# Fitting a minibinder to the helices of SUS1

The helices of SUS1, a transcription and mRNA export factor from Debaryomyces hansenii, present a long run of aromatic and aliphatic side chains bordered by charged and polar ones. A binder has to cover that greasy surface without stranding the polar groups away from water or a partner.

Target sequence: MTQQQDELDQIKSQIQEHLISSGNYDIINKQLKLQLYESGWFDKVTQLANRELQENSAHDTAVSFDQLFSFVKPKAEEMVPSNIKEDVLERLKDYLDDVIQ

Starting minibinder, 93 residues: SASEEEVEKAIENVIKLVEEDPNFPKNPKLRKEEVEKIKDILRSSPNFRRFVKEGIKNENAAKAVQLLLKGAFAYVISVIINEAIDKVVKYNQ

In silico complex, binder last:
């Protein structure tokens, strides 16, 4: 860990705390939910999870919830469309421009 | 059905997966809030207690996937926002 990285982590934490205390974190969260729903992300993650469960059922193997979550988590992250990530970035830039000004 | 101790251990297993991920936010206040969201999702689900006791079987697979989507969604949103903040900070510094 470098001194520069530690300073960036501190600034990052301050932004995160401000987003939470101002209520803007929840606003962005709700907007992302709609965007992910409209993109078909929920449907794709559903298909992935069902396929994993069906494969384990074919081998007569019970799956624990944490096993399924572990399998799905990294893939669900990968399935987020890049345009949604770019939109969140732009919303955050606009937020910070308003707060700083 | 599963005991409260069995349920809490199962919740801890999921939370460990979340907290160990390097993409998960490091800010203590945000980590606590997101962890509590996931815990509340799991605790409030009667089906989760069944999964803890019996595992996920064909007859409850749809309910398990529904619960999974809630947990994965909460986690993924936190990662997306964290990554966006990281980019803003690194490119504006």
């Amino acid at each position: 860990m470098t001194q520069q990285q530690d300073e960036l982590d501190q600034i990052k934490s301050q932004i995160q705390e401000h987003l939470i205390s101002s209520g803007n974190y929840d606003i962005i969260n709700k907007q992302l939910k709609l965007q992910l729903y409209e993109s078909g992300w929920f449907d794709k993650v559903t298909q992935l999870a069902n396929r994993e469960l069906q494969e384990n059922s074919a081998h007569d193997t019970a799956v624990s919830f944490d096993q399924l979550f572990s399998f799905v988590k990294p893939k669900a992250e990968e399935m987020v469309p890049s345009n949604i990530k770019e939109d969140v970035l732009e919303r955050l830039k606009d937020y910070l421009d308003d707060v700083i000004q | 059905s599963a005991s409260e101790e069995e349920v809490e251990k199962a919740i801890e297993n999921v939370i460990k997966l979340v907290e160990e991920d390097p993409n998960f936010p490091k800010n203590p206040k945000l980590r606590k809030e997101e962890v509590e969201k996931i815990k509340d999702i799991l605790r409030s689900s009667p089906n989760f207690r069944r999964f803890v006791k019996e595992g996920i079987k064909n007859e409850n697979a749809a309910k398990a996937v529904q619960l999974l989507l809630k947990g994965a969604f909460a986690y993924v949103i936190s990662v997306i926002i964290n990554e966006a903040i990281d980019k803003v900070v690194k490119y504006n510094q």

All structures and effects on binding described here come from prediction, not from experiment. Each mutant is built on, and compared with, the best design so far, called the template. Changes are always in the binder.

## Helix 4 and its flanks

Introduced into the binder, Y75D gives a predicted affinity that is severely compromised. In the template, Y75 of helix 4 lies against target K73 and E77 and hydrogen-bonds to the latter. With aspartate, the binder cannot be placed with any confidence. The likely cause is losing the ring while bringing a negative charge near that glutamate, and Y75 stays.

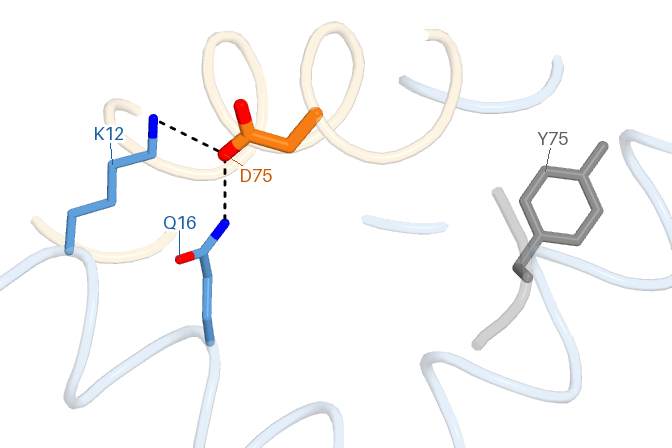
Y75D, with the old binder laid onto the new pose, shows the old side chain in gray, the new in orange, and target K12 and Q16 in blue. Only one of the repeated predictions is pictured each time, with dashes for its possible hydrogen bonds; the description keeps to bonds found in a majority of the models.

By the model's reckoning, the S78W+A84N mutant is a weaker binder than the template and is dropped. S78 only grazes target Y25, whereas tryptophan covers target Q16, I20 and Y25. Further along helix 4, N84 keeps alanine's contact with target L89 and adds L92. An amide among leucines may be costly to desolvate, or the indole may crowd its site, but neither change is tested alone.

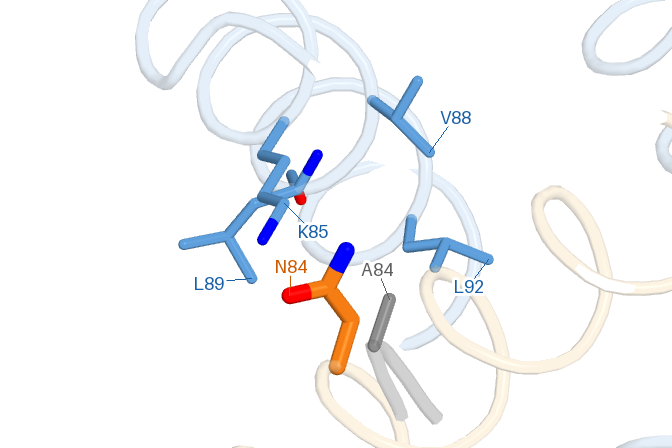
A84N is shown with target K85, V88, L89 and L92.

As long as L30V+G71V is included, the binder is expected to outbind the template. On helix 2, V30 keeps target Q16 but gives up I20 and Y25. On helix 4, V71 rests against target F65 and F69, where glycine offers almost nothing. Filling space beside those rings is the more appealing explanation, though the credit cannot be divided. This mutant becomes the template.

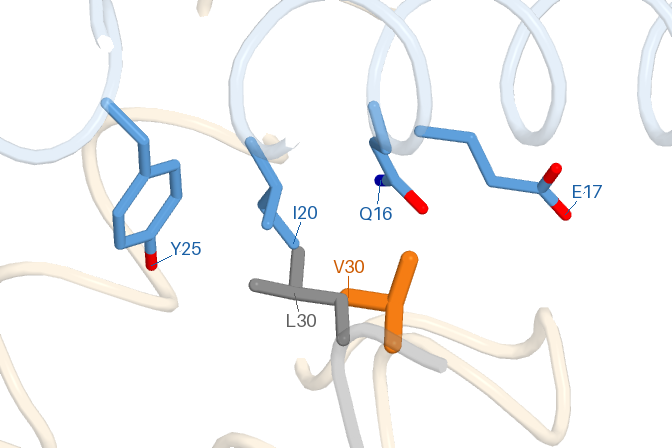
L30V is shown with target Q16, E17, I20 and Y25.

N13K+I85V gives a computed affinity that is essentially conserved. On helix 1, lysine touches target D66 as asparagine does, without forming a salt bridge. Late in helix 4, V85 retains target K12, I15 and Q16 but falls short of L92. The template stands.

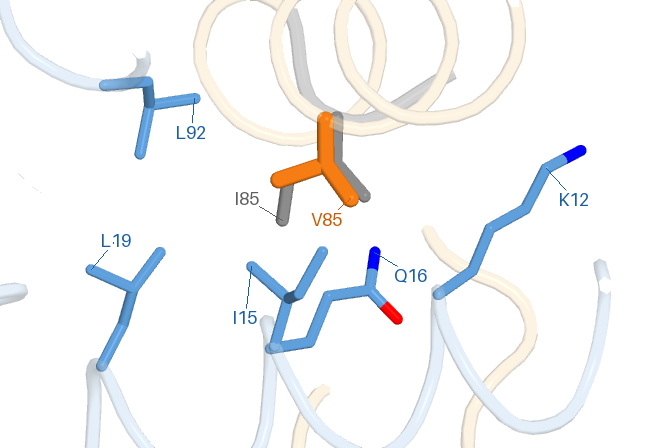
I85V appears beside target K12, I15, Q16, L19 and L92.

## Around target W41

The F73G mutant is modelled as a slightly stronger binder than the template, and replaces it. F73, midway along helix 4, contacts target N29, K33, L36, W41 and F42, while glycine merely brushes W41. Binder I77 now reaches target L36, but the contacts do not really explain the gain. Perhaps the ring fits only with some strain.

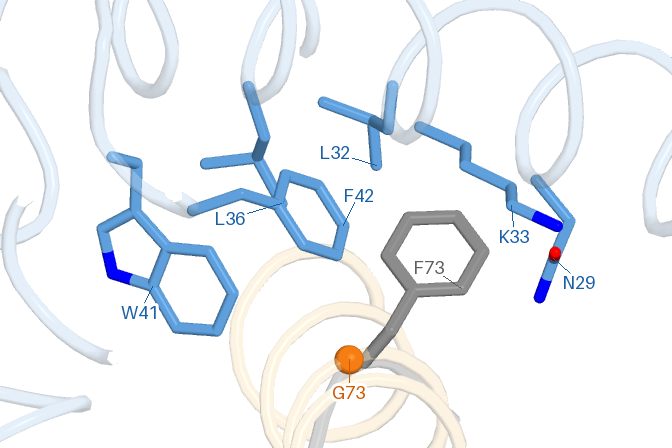
F73G is shown amid target N29, L32, K33, L36, W41 and F42.

With V76Y included, the binder is predicted to underperform the template. V76 sits against target W41, A76 and E77. Tyrosine keeps these and hydrogen-bonds to the backbone of target K73, but its binder neighbour Y75 loses both its packing and its hydrogen bond with target E77. The larger ring seems to disturb a better interaction than it supplies, so valine stays.

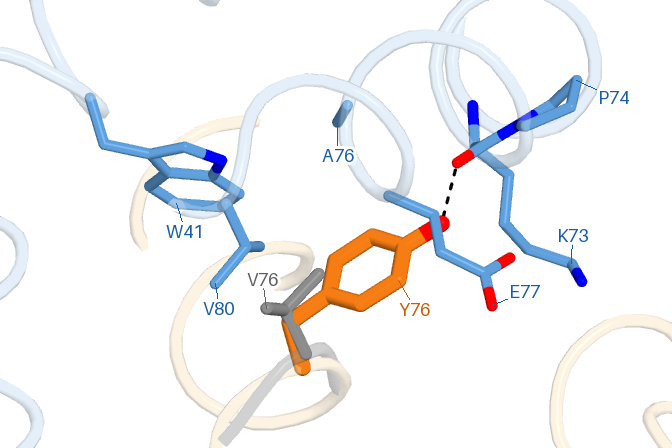
V76Y is shown with target W41, K73, P74, A76, E77 and V80.

## The target's terminal helices

Introduced together, A72V+V88L+Y91V leaves predicted affinity about where it is. V72 firms up alanine's marginal contacts with target W41 and F69. Near the end of helix 4, L88 spreads over target L89, L92, K93 and L96, where valine meets only L96. V91, however, loses tyrosine's contact with target K93. Gains and losses may cancel, and the mutant is not kept.

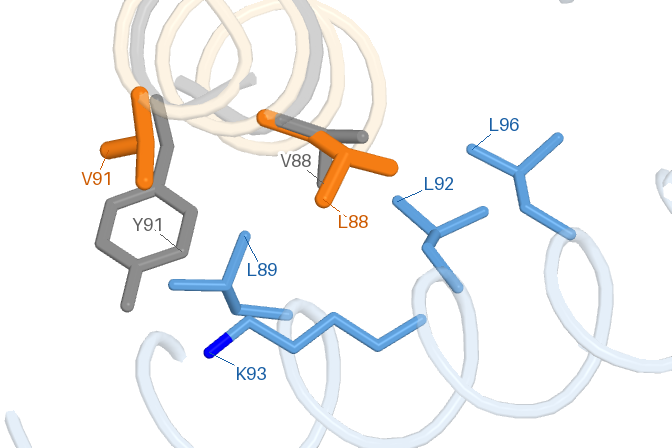
V88L and Y91V appear with target L89, L92, K93 and L96.

By the model's reckoning, E33L+K37R+V88L is a slightly stronger binder than the template. On helix 2, L33 adds target Y25 to glutamate's contact with I20, while R37, like lysine, only skirts target Y25, D26 and N29. L88 again spans target L89, L92, K93 and L96. Broader nonpolar coverage plausibly helps, although no single change is isolated. All three pass into the template.

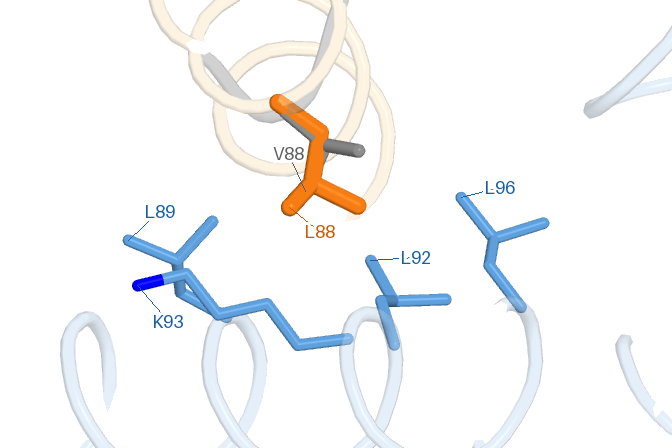
V88L is shown against target L89, L92, K93 and L96.

Carrying I80L+I85L, the binder is expected to track the template closely. L80 keeps target V80 but trades target L32 and V88 for K85. L85 keeps target K12 and Q16 while exchanging I15 for L19 and L92. These isomers appear simply to redistribute the packing, and both isoleucines stay.

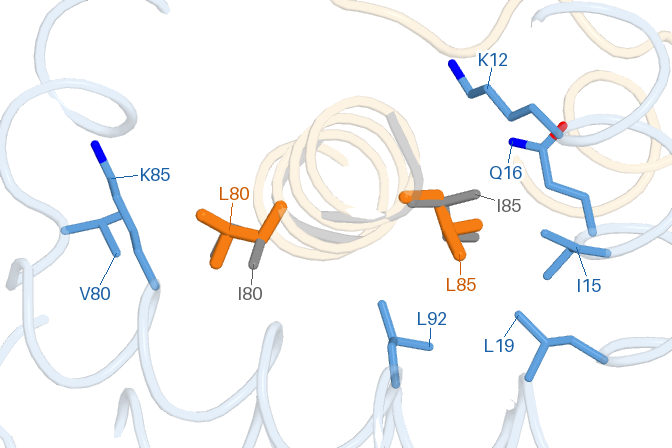
I85L and I80L appear with target K12, I15, Q16, L19, V80, K85 and L92.

Introduced into the present template, N13K+I85V again leaves modelled affinity about the same. K13 still meets target D66, and V85 matches isoleucine's contacts with target K12, I15 and Q16. The extra carbon of isoleucine seems to matter little. Neither change is adopted.

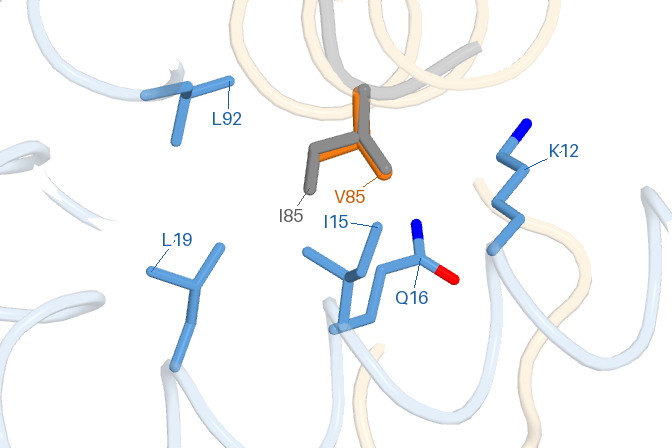
I85V is drawn with target K12, I15, Q16, L19 and L92.

## Loops and polar margins

The N58P+I85V+D86S mutant is computed to be about as good a binder as the template. In the loop before helix 4, proline forfeits asparagine's hydrogen bond to target S57. V85 keeps the same partners, and S86 replaces a salt bridge to target K12 with a hydrogen bond. Competition from water may make these polar links worth little. The template is unchanged.

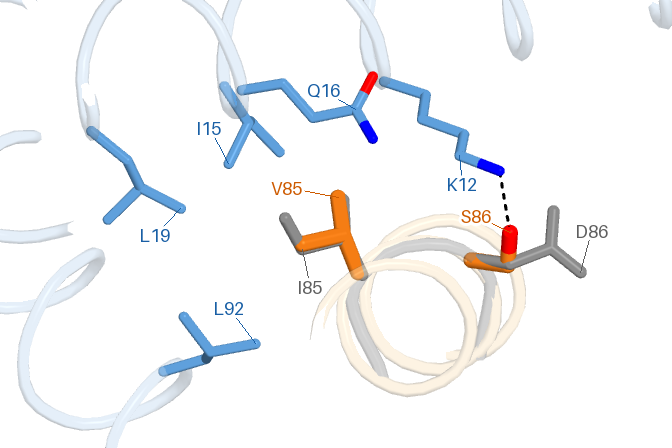
I85V and D86S are shown with target K12, I15, Q16, L19 and L92.

With N27L+L42E in place, the binder is predicted to keep pace with the template. Loop residue N27 hydrogen-bonds to target S13 and E17, whereas leucine just leans on S13 and Q16. On helix 2, E42 largely surrenders leucine's contact with target F65. The lost interactions look dispensable or compensated, and the mutant is set aside.

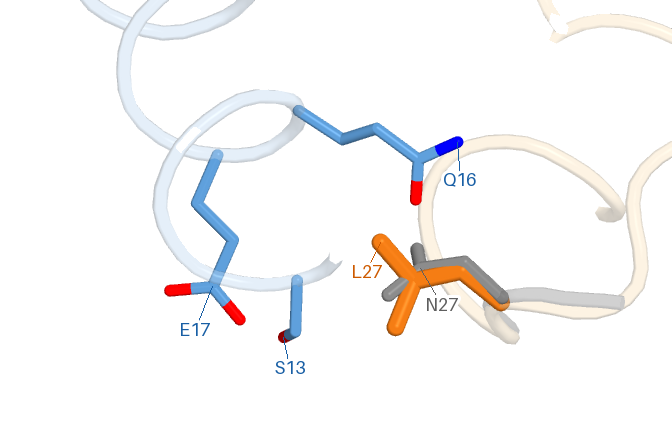
N27L appears beside target S13, Q16 and E17.

## The aliphatic face of helix 4

L33E+L69V gives a predicted affinity that is roughly conserved. The restored E33 keeps target Y25, loses I20 and sits near the like-charged target D26. V69 holds leucine's partners, target F42 and V45, and adds T46. Either both effects are small or they offset each other, and both leucines remain.

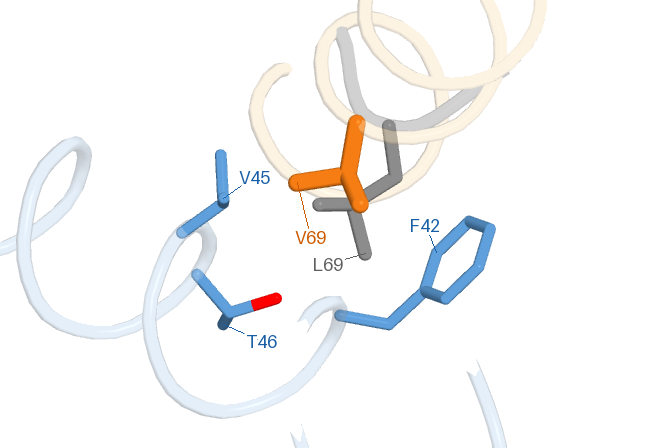
L69V is shown with target F42, V45 and T46.

By the model's reckoning, the I80Y mutant is a slightly weaker binder than the template and is not kept. Isoleucine nestles among target L32, V80 and V88. Tyrosine instead lies along target E77, V80 and K85, hydrogen-bonding to K85 and the E77 backbone. The earlier mutant with leucine here also loses target L32 and V88 without a net penalty, so that loss is an incomplete explanation. Bulk may matter, since binder Y75 and V76 lose packing against target E77 and A76, respectively.

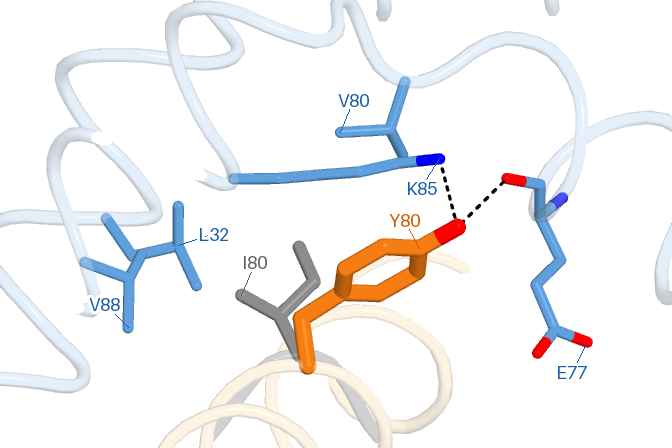
I80Y is shown with target L32, E77, V80, K85 and V88.

## The whole interface

The best design carries L30V+E33L+K37R+G71V+F73G+V88L. It is predicted to bind far better than the start, and its interface is modelled with confidence.

Final sequence: SASEEEVEKAIENVIKLVEEDPNFPKNPKVRKLEVERIKDILRSSPNFRRFVKEGIKNENAAKAVQLLLKVAGAYVISVIINEAIDKLVKYNQ

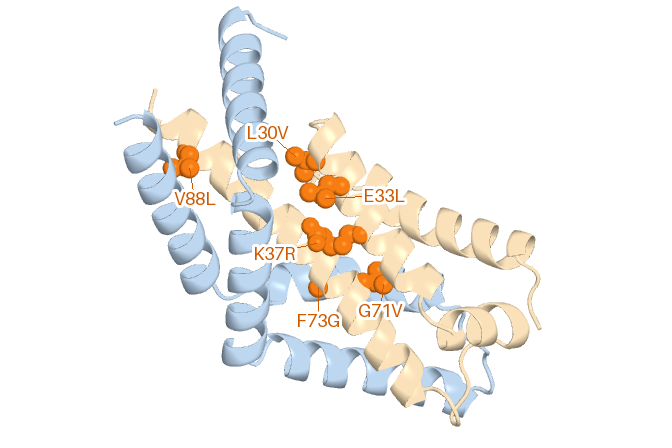
The final complex shows the target in pale blue, the binder in pale orange, and side chains that differ from the start as orange spheres.

The predictions favor a long, mostly aliphatic face on binder helix 4. Binder L68 and V71 cover target F65 and F69, V76 meets target W41, I77, I80 and I81 surround target L32, and L88 lies on the leucines of the target's C-terminal helix. Tyrosine at binder position 75, paired with target K73 and E77, looks especially important, although only aspartate is compared with it.

The predictions also prefer moderate aliphatic side chains to tyrosine at binder positions 76 and 80, and slightly prefer glycine to phenylalanine at 73. Valine at 71 and leucine at 88 are supported only in combination with other changes. Position 85 accepts isoleucine, leucine or valine, and the polar contacts at 13, 27, 58 and 86 appear negotiable. The things to avoid are aspartate at 75, tryptophan at 78 together with asparagine at 84, and large rings that gain contacts at the expense of binder Y75.